Biochemist: The target is the ferric uptake regulator, a Fur family transcriptional regulator from Leeuwenhoekiella palythoae.

Target sequence: MNSSEHILLNSKLRPTAMRILIFSFLRKHRQALTITDIESEFQKVSRSTVLRTIKTFEKKGLIHAIIDDSKYLKYALNDPNQPEHQNHLHLNCLSCNHTYCMYNYTLPQISIPPRYHVKTTQILVKGICDICQIK

Starting minibinder: NLADVLGEGSSVFFLLEHEGRQYALMIEAIRDEDDGRIIFRVRLYQINEDDGRLTLVKEARVPDFDLEAILDLVFR

Here is the predicted structure of the unmutated complex.
């Protein structure tokens, strides 16, 4: 069984070919990806199919949306060790301009006013990623 | 207090829904040019659900990280 197929089944998603392909692509890349990045990988997949798939993955808690300095939302895999998917730390690399999730960090707790519907809380820091530090 | 952990150039952002629309609220710690103190640049973006494009709809600078006050300000 494909490991992407196993993960999808555990999230109660039927593992269609399209879901397996897109999820595997997200798993292949460390950096956060835009819808356009995902769309560009698959020549015969419509933008609407990519959007529906991404929304389904987000609803099931497999991925989350990220904001960095770009003008578009990006998406990355959720931390498997944080089932609530809140208070994520992200690094924007000043050298390669990629944005990465940093899963193993504890974030300060931020109180959310109950009259507002906040979906996620995330911290973005800027620095040099491990790949660029080695160069 | 988050102001104690955010360095200059670091940001916190929130994805939220308000009145049926999707928003991103970004709060960045910056150094005030005039007095050198850390203040907060607040940017509210509306999210285009068709392509994930972020459109800036409000920007402000505030002296303190007070999330409730910031949300009231940007949605006033």
């Amino acid at each position: 069984m494909n490991s992407s197929e196993h993960i999808l089944l555990n999230s109660k998603l039927r593992p269609t070919a399209m879901r397996i392909l897109i999820f595997s692509f997200l798993r292949k890349h460390r950096q956060a990806l835009t819808i356009t990045d995902i769309e560009s990988e698959f020549q015969k997949v419509s933008r609407s199919t990519v959007l529906r798939t991404i929304k389904t993955f987000e609803k099931k808690g497999l991925i989350h949306a990220i904001i960095d300095d770009s003008k578009y939302l990006k998406y990355a895999l959720n931390d498997p060790n944080q089932p609530e998917h809140q208070n994520h730390l992200h690094l924007n690399c000043l050298s390669c301009n990629h944005t990465y999730c940093m899963y193993n960090y504890t974030l300060p707790q931020i109180s959310i006013p109950p009259r507002y519907h906040v979906k996620t809380t995330q911290i973005l820091v800027k620095g040099i990623c491990d790949i660029c530090q080695i160069k | 207090n988050l102001a104690d952990v955010l360095g200059e150039g670091s940001s916190v952002f929130f994805l939220l829904e308000h009145e049926g629309r999707q928003y991103a609220l970004m709060i960045e710690a910056i150094r005030d040019e005039d007095d050198g103190r850390i203040i907060f640049r607040v940017r509210l973006y509306q999210i285009n659900e068709d392509d994930g494009r972020l459109t800036l709809v409000k920007e402000a600078r505030v002296p303190d990280f007070d999330l409730e006050a910031i949300l009231d300000l940007v949605f006033r």

Structural biologist: Every structure and binding effect we discuss is computed rather than measured.

Biochemist: The first mutant has G52A and L71F. Binder Gly52 makes a backbone hydrogen bond with target Leu73, and helical Leu71 rests on target Pro113 and Tyr116. Does it outperform the starting design?

Structural biologist: It is predicted to, and becomes the running best. Ala52 keeps the bond and adds a methyl against Leu73, while Phe71 also reaches target Val118. Both plausibly bury more hydrophobic surface, though their effects can't be separated.

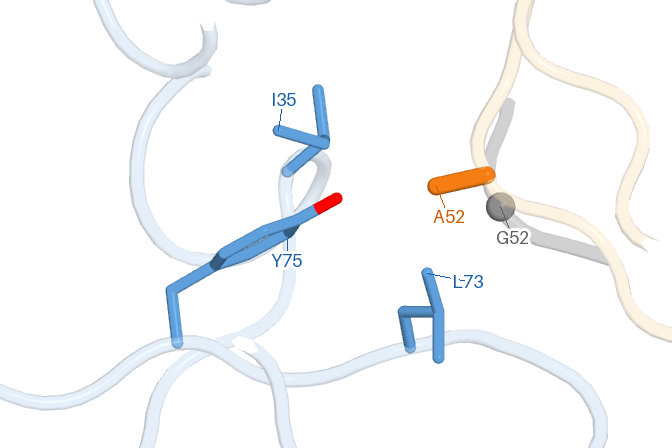
G52A beside target Ile35, Leu73 and Tyr75, with the old residue gray, the new one orange and the target's residues blue. Only one of the repeated predictions is pictured each time, with dashes for its possible hydrogen bonds; only those that persist from model to model count as bonds in the text.

Biochemist: Next come V5M, F14L, Q22Y and E49Y. Val5 grazes target Pro108, Phe14 lies against Ile110, Ile112, Val118 and Thr121, Gln22 hydrogen-bonds to Lys119, and Glu49 pairs with Lys55. Which binds more strongly, mutant or running best?

Structural biologist: The running best, by prediction. Met5 settles onto target Pro108 and Tyr49 onto Leu73, but Leu14 loses Ile110, and both lysine interactions go. The combined losses may outweigh the gains.

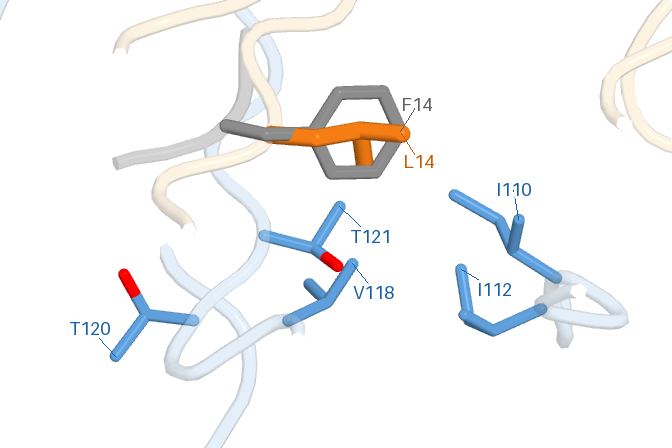
F14L with target Ile110, Ile112, Val118, Thr120 and Thr121.

Biochemist: Consider L15K, L16I, Q22R and F71M. Leu15 touches target Ala65 and pairs its backbone with Lys119 and Thr120. Leu16 contacts target Val118, Gln22 bonds to Lys119, and Phe71 covers Pro113, Tyr116 and Val118. Is this likely to hurt?

Structural biologist: Yes, the prediction is weaker binding. Lys15 gains a salt bridge to target Glu58, but Ile16 loosens, Met71 loses Val118 and Arg22 lets go of Lys119. Thinner packing and added positive charge near that lysine could both contribute.

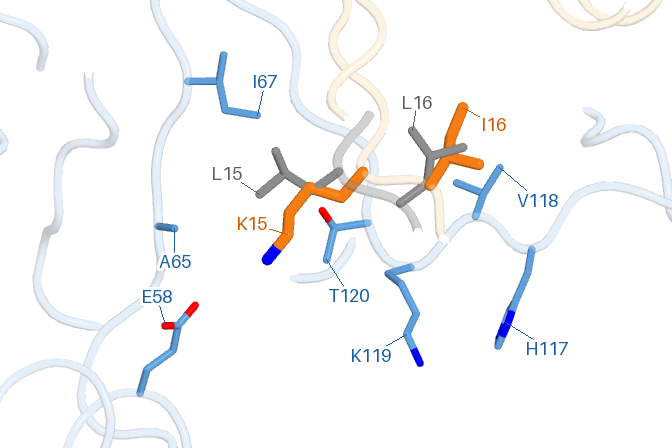
L15K and L16I near target Glu58, Val118, Lys119 and Thr120.

Biochemist: In V12T with Y45I, Val12 starts against target Ile123, while Tyr45 has no lasting partner on the target. Is binding preserved, improved or reduced?

Structural biologist: Reduced, in the model. Thr12 only skims target Ile123 and its neighbours, and Ile45 stays clear. The contacts don't settle why; replacing the aromatic Tyr45 might disturb the binder's own sheet.

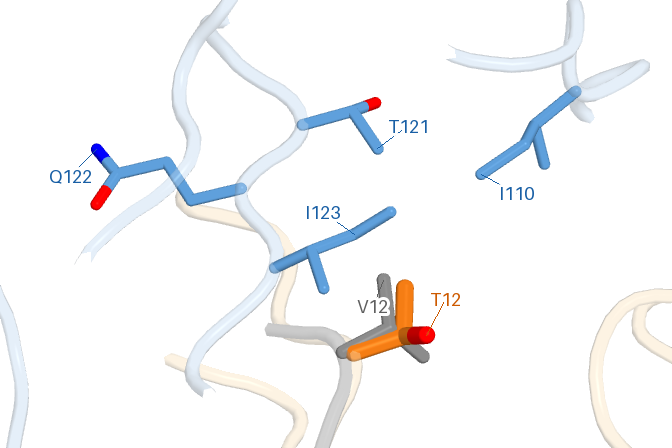
V12T with target Ile110, Thr121, Gln122 and Ile123.

Biochemist: Loop residue Asp51 brushes target Arg47, Leu51 and Tyr72. Is D51T favourable or unfavourable?

Structural biologist: Neither; it looks neutral computationally and isn't kept. Thr51 still brushes target Arg47 and Tyr72, probably too lightly for the lost charge to matter.

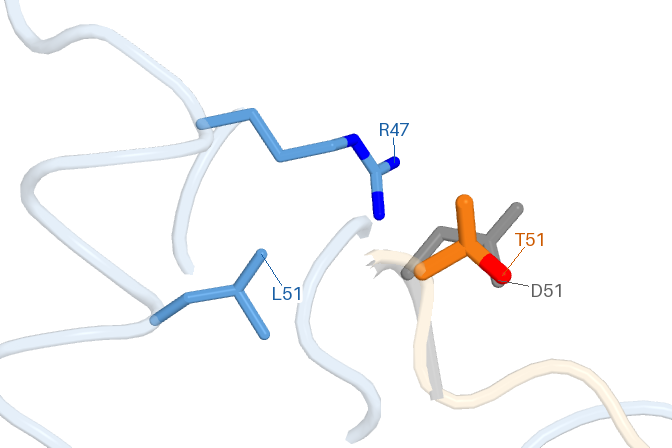
D51T near target Arg47 and Leu51.

Biochemist: Now V5F, S10D, L15T and R53K. Val5 grazes target Pro108, Ser10 skims Leu124 and Val125, Leu15 touches Ala65 alongside its backbone pairing, and Arg53 leans on Tyr72. Does this beat the running best?

Structural biologist: It does in the predictions, and all four changes carry forward. Phe5 lies against target Pro108 and Ile123, Asp10 contacts Val125 and bonds to the Lys126 backbone, Thr15 adds hydrogen bonding to Thr120, and Lys53 keeps Tyr72. A closer fit along the target's strand may explain it, despite binder Glu49 losing its salt bridge.

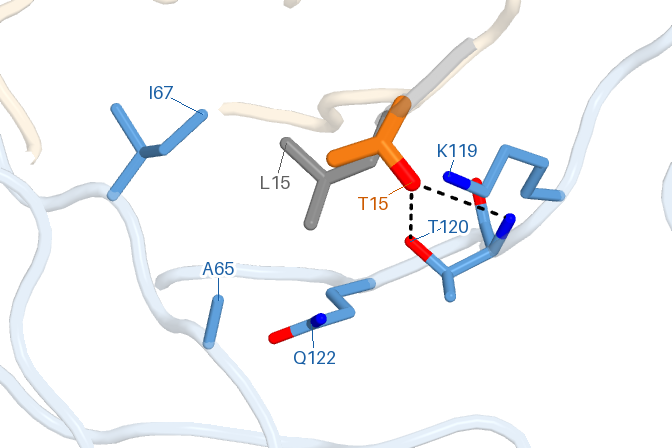
L15T with target Ala65, Ile67, Lys119, Thr120 and Gln122.

Biochemist: Thr15's side chain now hydrogen-bonds to target Thr120. How does T15Y rank against the running best?

Structural biologist: They look equivalent in the model, so threonine stays. Tyr15 keeps the backbone pairing and rests on target Ile67 and Lys119, perhaps compensating for the lost side-chain bonding.

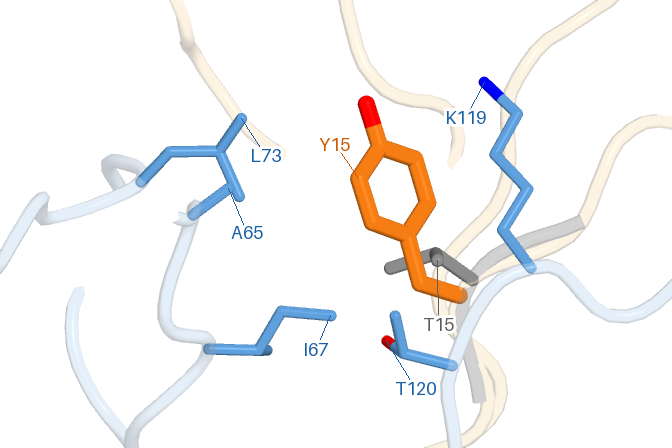
T15Y with target Ile67, Lys119 and Thr120.

Biochemist: Take E17H, Q22D, R43N and E68Q. Glu17 pairs its backbone with target His117, Gln22 bonds to Lys119, Arg43 has no stable partner, and Glu68 touches Pro113 and forms a salt bridge with Arg115. Would these hurt?

Structural biologist: No, predicted binding stays level, and none is kept. His17 retains the pairing and Asn43 remains free. Gln68 loses the bridge to target Arg115 while Asp22 gains one to Lys119, possibly an even trade.

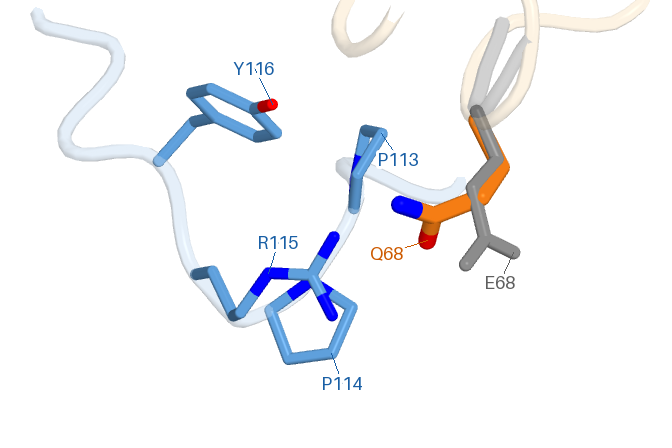
E68Q beside target Pro113, Pro114, Arg115 and Tyr116.

Biochemist: Val12 sits against target Ile123. Does V12L preserve, improve or reduce binding?

Structural biologist: The model has it preserved, and valine stays. Leu12 only grazes that area, suggesting that a snug fit here matters little.

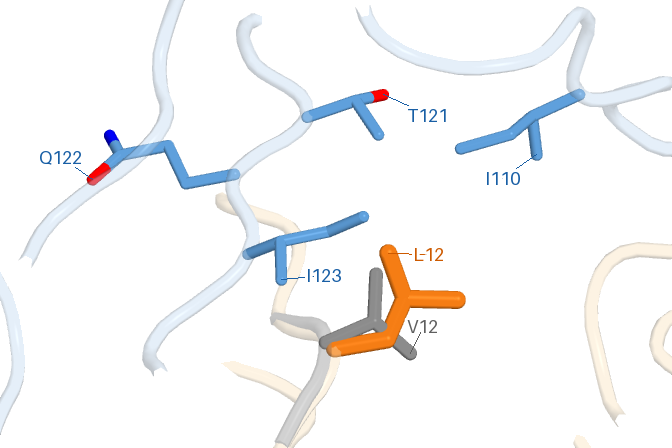
V12L near target Ile110, Thr121, Gln122 and Ile123.

Biochemist: Phe13 contacts target Ile66, Ile67 and Gln122, and pairs its backbone with Gln122. Is F13I favourable?

Structural biologist: Favourable, by prediction, giving a new running best. Ile13 keeps the pairing but packs only against target Ile67, so extra contact isn't the explanation. A beta-branched side chain suits a strand and may steady this one.

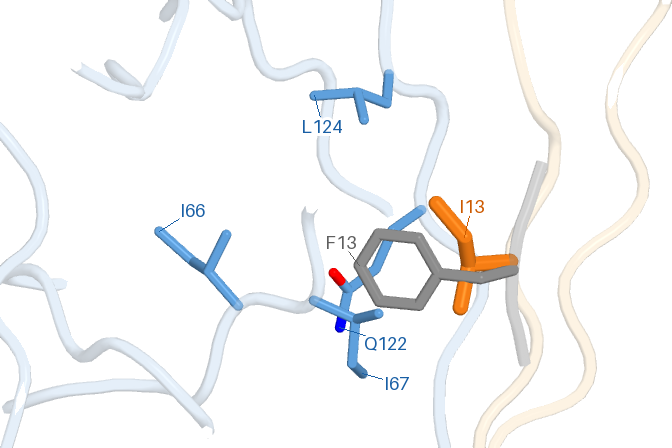
F13I with target Ile66, Ile67, Gln122 and Leu124.

Biochemist: For S11W with H18L, Ser11 pairs its backbone with target Leu124, and His18 touches Tyr116. Does the mutant outperform the running best?

Structural biologist: No, it is predicted to underperform. Trp11 keeps the pairing and adds contact with target Asp69 and Leu124, but Leu18 leaves Tyr116. Binder Leu16 and Ala24 also lose their packing, so the bulky tryptophan may shift the sheet, though either change could be responsible.

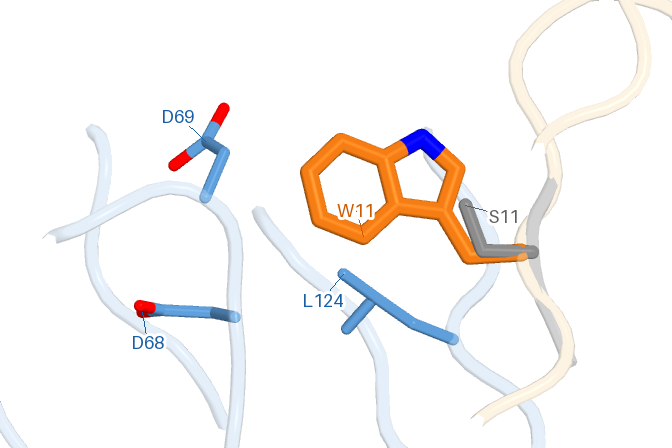
S11W beside target Asp68, Asp69 and Leu124.

Biochemist: Asp50 and Asp51 both brush target Leu51, and Asp51 also skims Arg47 and Tyr72. How does D50M with D51Y rank?

Structural biologist: Level in the predictions, so neither is kept. Met50 just reaches target Leu51 and Tyr51 just reaches Arg47. This loop seems too peripheral for larger side chains to bury much.

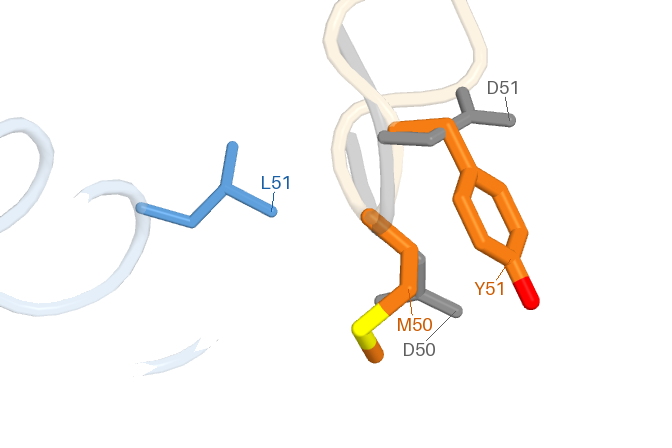
D51Y and D50M near target Leu51.

Biochemist: Leu16 lies against target Tyr116 and Val118, and Ile47 against Leu73. Are L16R and I47V likely to hurt?

Structural biologist: No, computed binding is about the same, and the running best stands. Arg16 trades packing for a hydrogen bond to target His117's backbone, which may compensate, and Val47 still reaches Leu73.

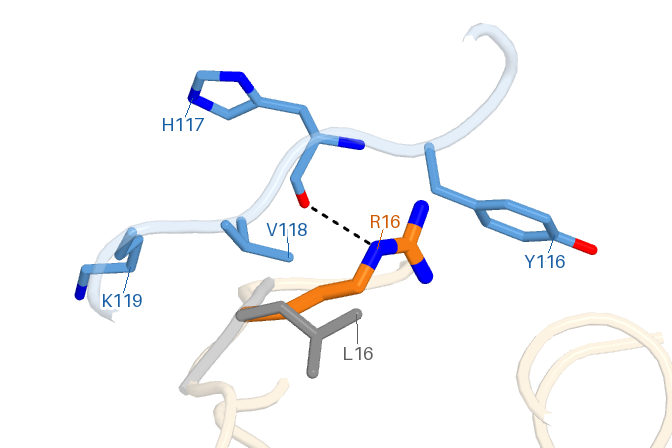
L16R with target Tyr116, His117, Val118 and Lys119.

Biochemist: N1D, E19G, A60F and R76S all replace residues without a persistent hold on the target. What happens to binding?

Structural biologist: It is expected to be preserved, presumably because the replacements don't engage the target either. None carries forward.

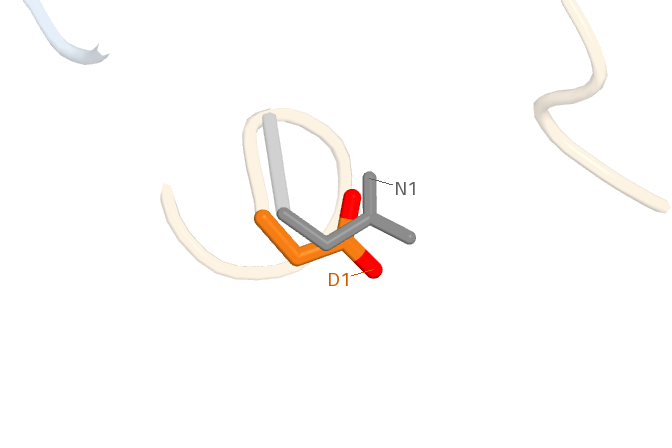
N1D, with no target residue close enough to draw.

Biochemist: Then T15E, E33P, Y45F and A52L. Thr15 bonds to target Thr120, Ala52 pairs with and touches Leu73, and Glu33 and Tyr45 stay off the target. Favourable or unfavourable?

Structural biologist: Neither, in the model, so they are dropped. Pro33 and Phe45 make no contact. Leu52 spreads across target Ile35, Leu51, Leu73 and Tyr75, while Glu15 still bonds to Thr120 but approaches Glu58. Repulsion there might cancel the added packing.

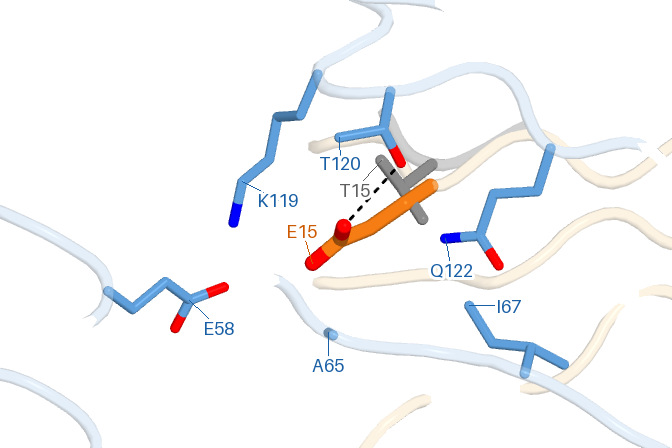
T15E near target Glu58, Lys119 and Thr120.

Biochemist: Phe14 lies against target Ile110, Ile112, Val118 and Thr121. Does F14A outperform the running best?

Structural biologist: No, predicted performance is on par, and phenylalanine stays. Ala14 only skims target Val118, Thr120 and Thr121. The contacts don't explain this tolerance, but it cautions against blaming F14L for the earlier setback.

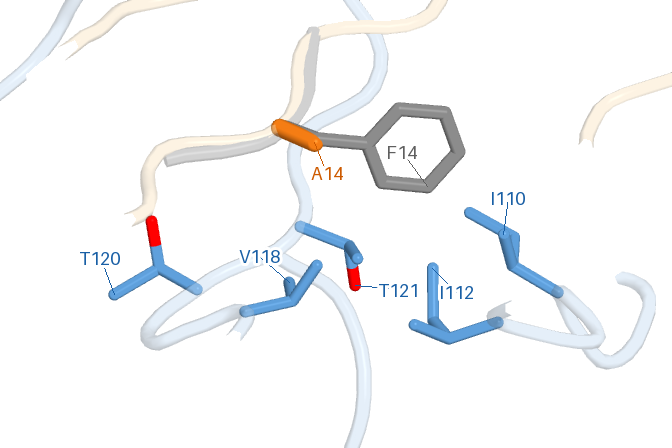
F14A with target Ile110, Ile112, Val118, Thr120 and Thr121.

Biochemist: Val12 now only grazes target Thr121, Gln122 and Ile123, and Glu49 brushes Leu51 and Lys55. How does V12S with E49D rank?

Structural biologist: They look equivalent computationally, and neither change is kept. Ser12 skims target Gln122, and Asp49 has the same faint contacts as before. There was probably little to lose, and polarity at binder position 12 seems tolerable.

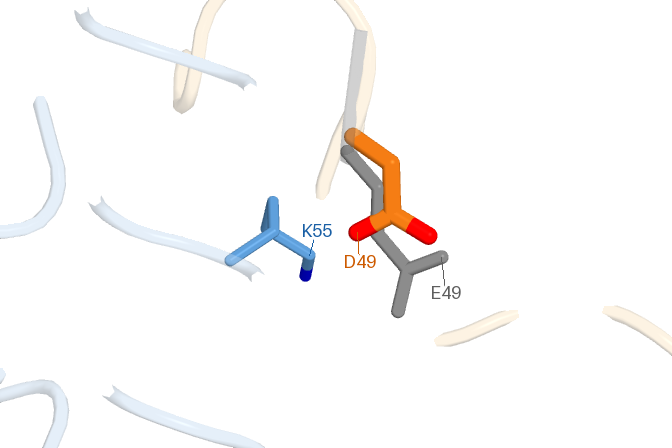
E49D near target Lys55.

Biochemist: Consider R21K, R37E, D51T and D64E. Only Asp51 reaches the target, lightly, at Arg47, Leu51 and Tyr72. Will they hurt?

Structural biologist: No difference is predicted, so the running best stands. Thr51's backbone hydrogen-bonds to target Arg47, apparently adding little, and the others remain out of contact.

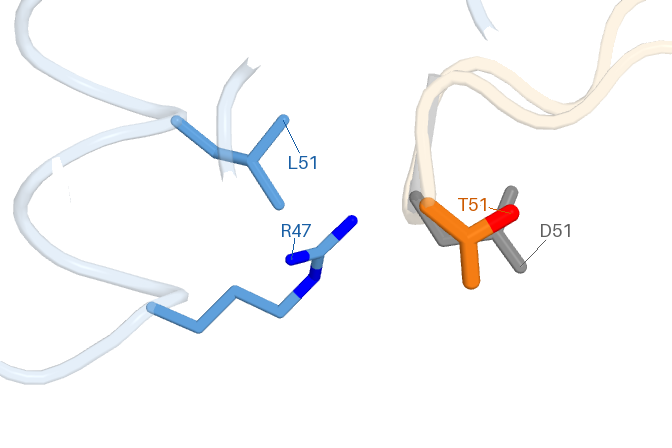
D51T with target Arg47 and Leu51.

Biochemist: Phe5 rests on target Pro108 and Ile123. Does F5L preserve, improve or reduce binding?

Structural biologist: Predicted binding is preserved, and phenylalanine stays. Leu5 loses target Ile123 but keeps Pro108, which may be enough.

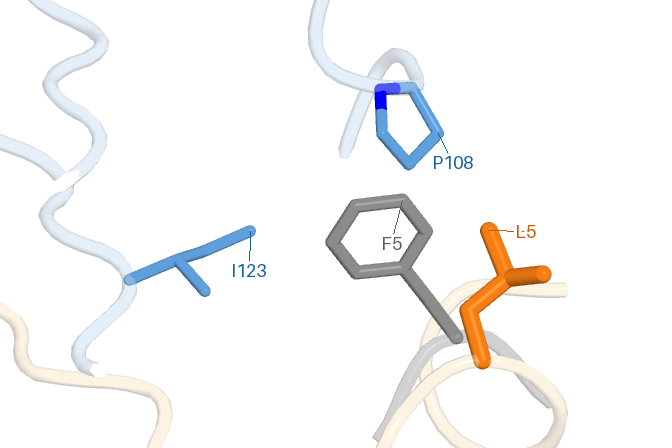
F5L beside target Pro108 and Ile123.

Biochemist: Which design is best overall?

Structural biologist: The one carrying V5F, S10D, F13I, L15T, G52A, R53K and L71F. It is predicted to bind far better than the start, with a confidently modelled interface.

Final sequence: NLADFLGEGDSVIFTLEHEGRQYALMIEAIRDEDDGRIIFRVRLYQINEDDAKLTLVKEARVPDFDLEAIFDLVFR

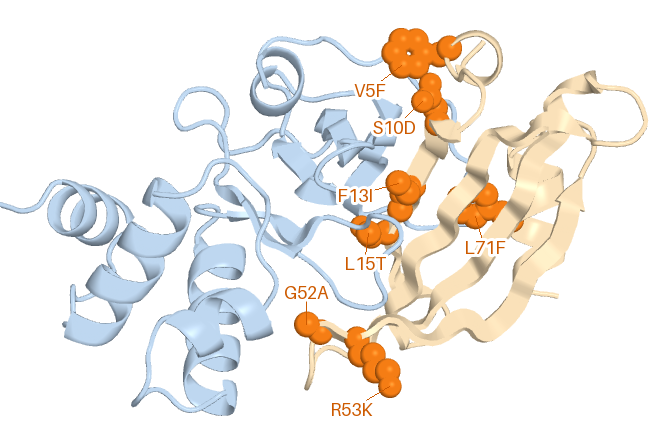
The final complex, with the target pale blue, the binder pale orange and side chains that differ from the start as orange spheres.

Biochemist: What does this target want from a binder?

Structural biologist: The predictions favor backbone pairing at two sites: binder residues 11, 13 and 15 along target Lys119 to Leu124, and binder 52 and 54 along target Lys71 and Leu73. Isoleucine at binder 13, against target Ile67, is the only improvement isolated to one change.

The other gains come in groups. They favor phenylalanine at binder 71 over target Pro113, Tyr116 and Val118, alanine at 52 against Leu73, phenylalanine or leucine at 5 on Pro108, and aspartate at 10 by the Lys126 backbone. Binder 15 accepts threonine, tyrosine or glutamate, and 22 suits glutamine or aspartate facing target Lys119.

The predictions discourage tyrosine or arginine at binder 22, lysine at 15 with methionine at 71, tryptophan at 11 with leucine at 18, and threonine at 12 with isoleucine at 45, though each appears only alongside other changes. Varying the loop at binder 50 and 51, or residues away from the target, brings no predicted gain, and more contact alone doesn't ensure one.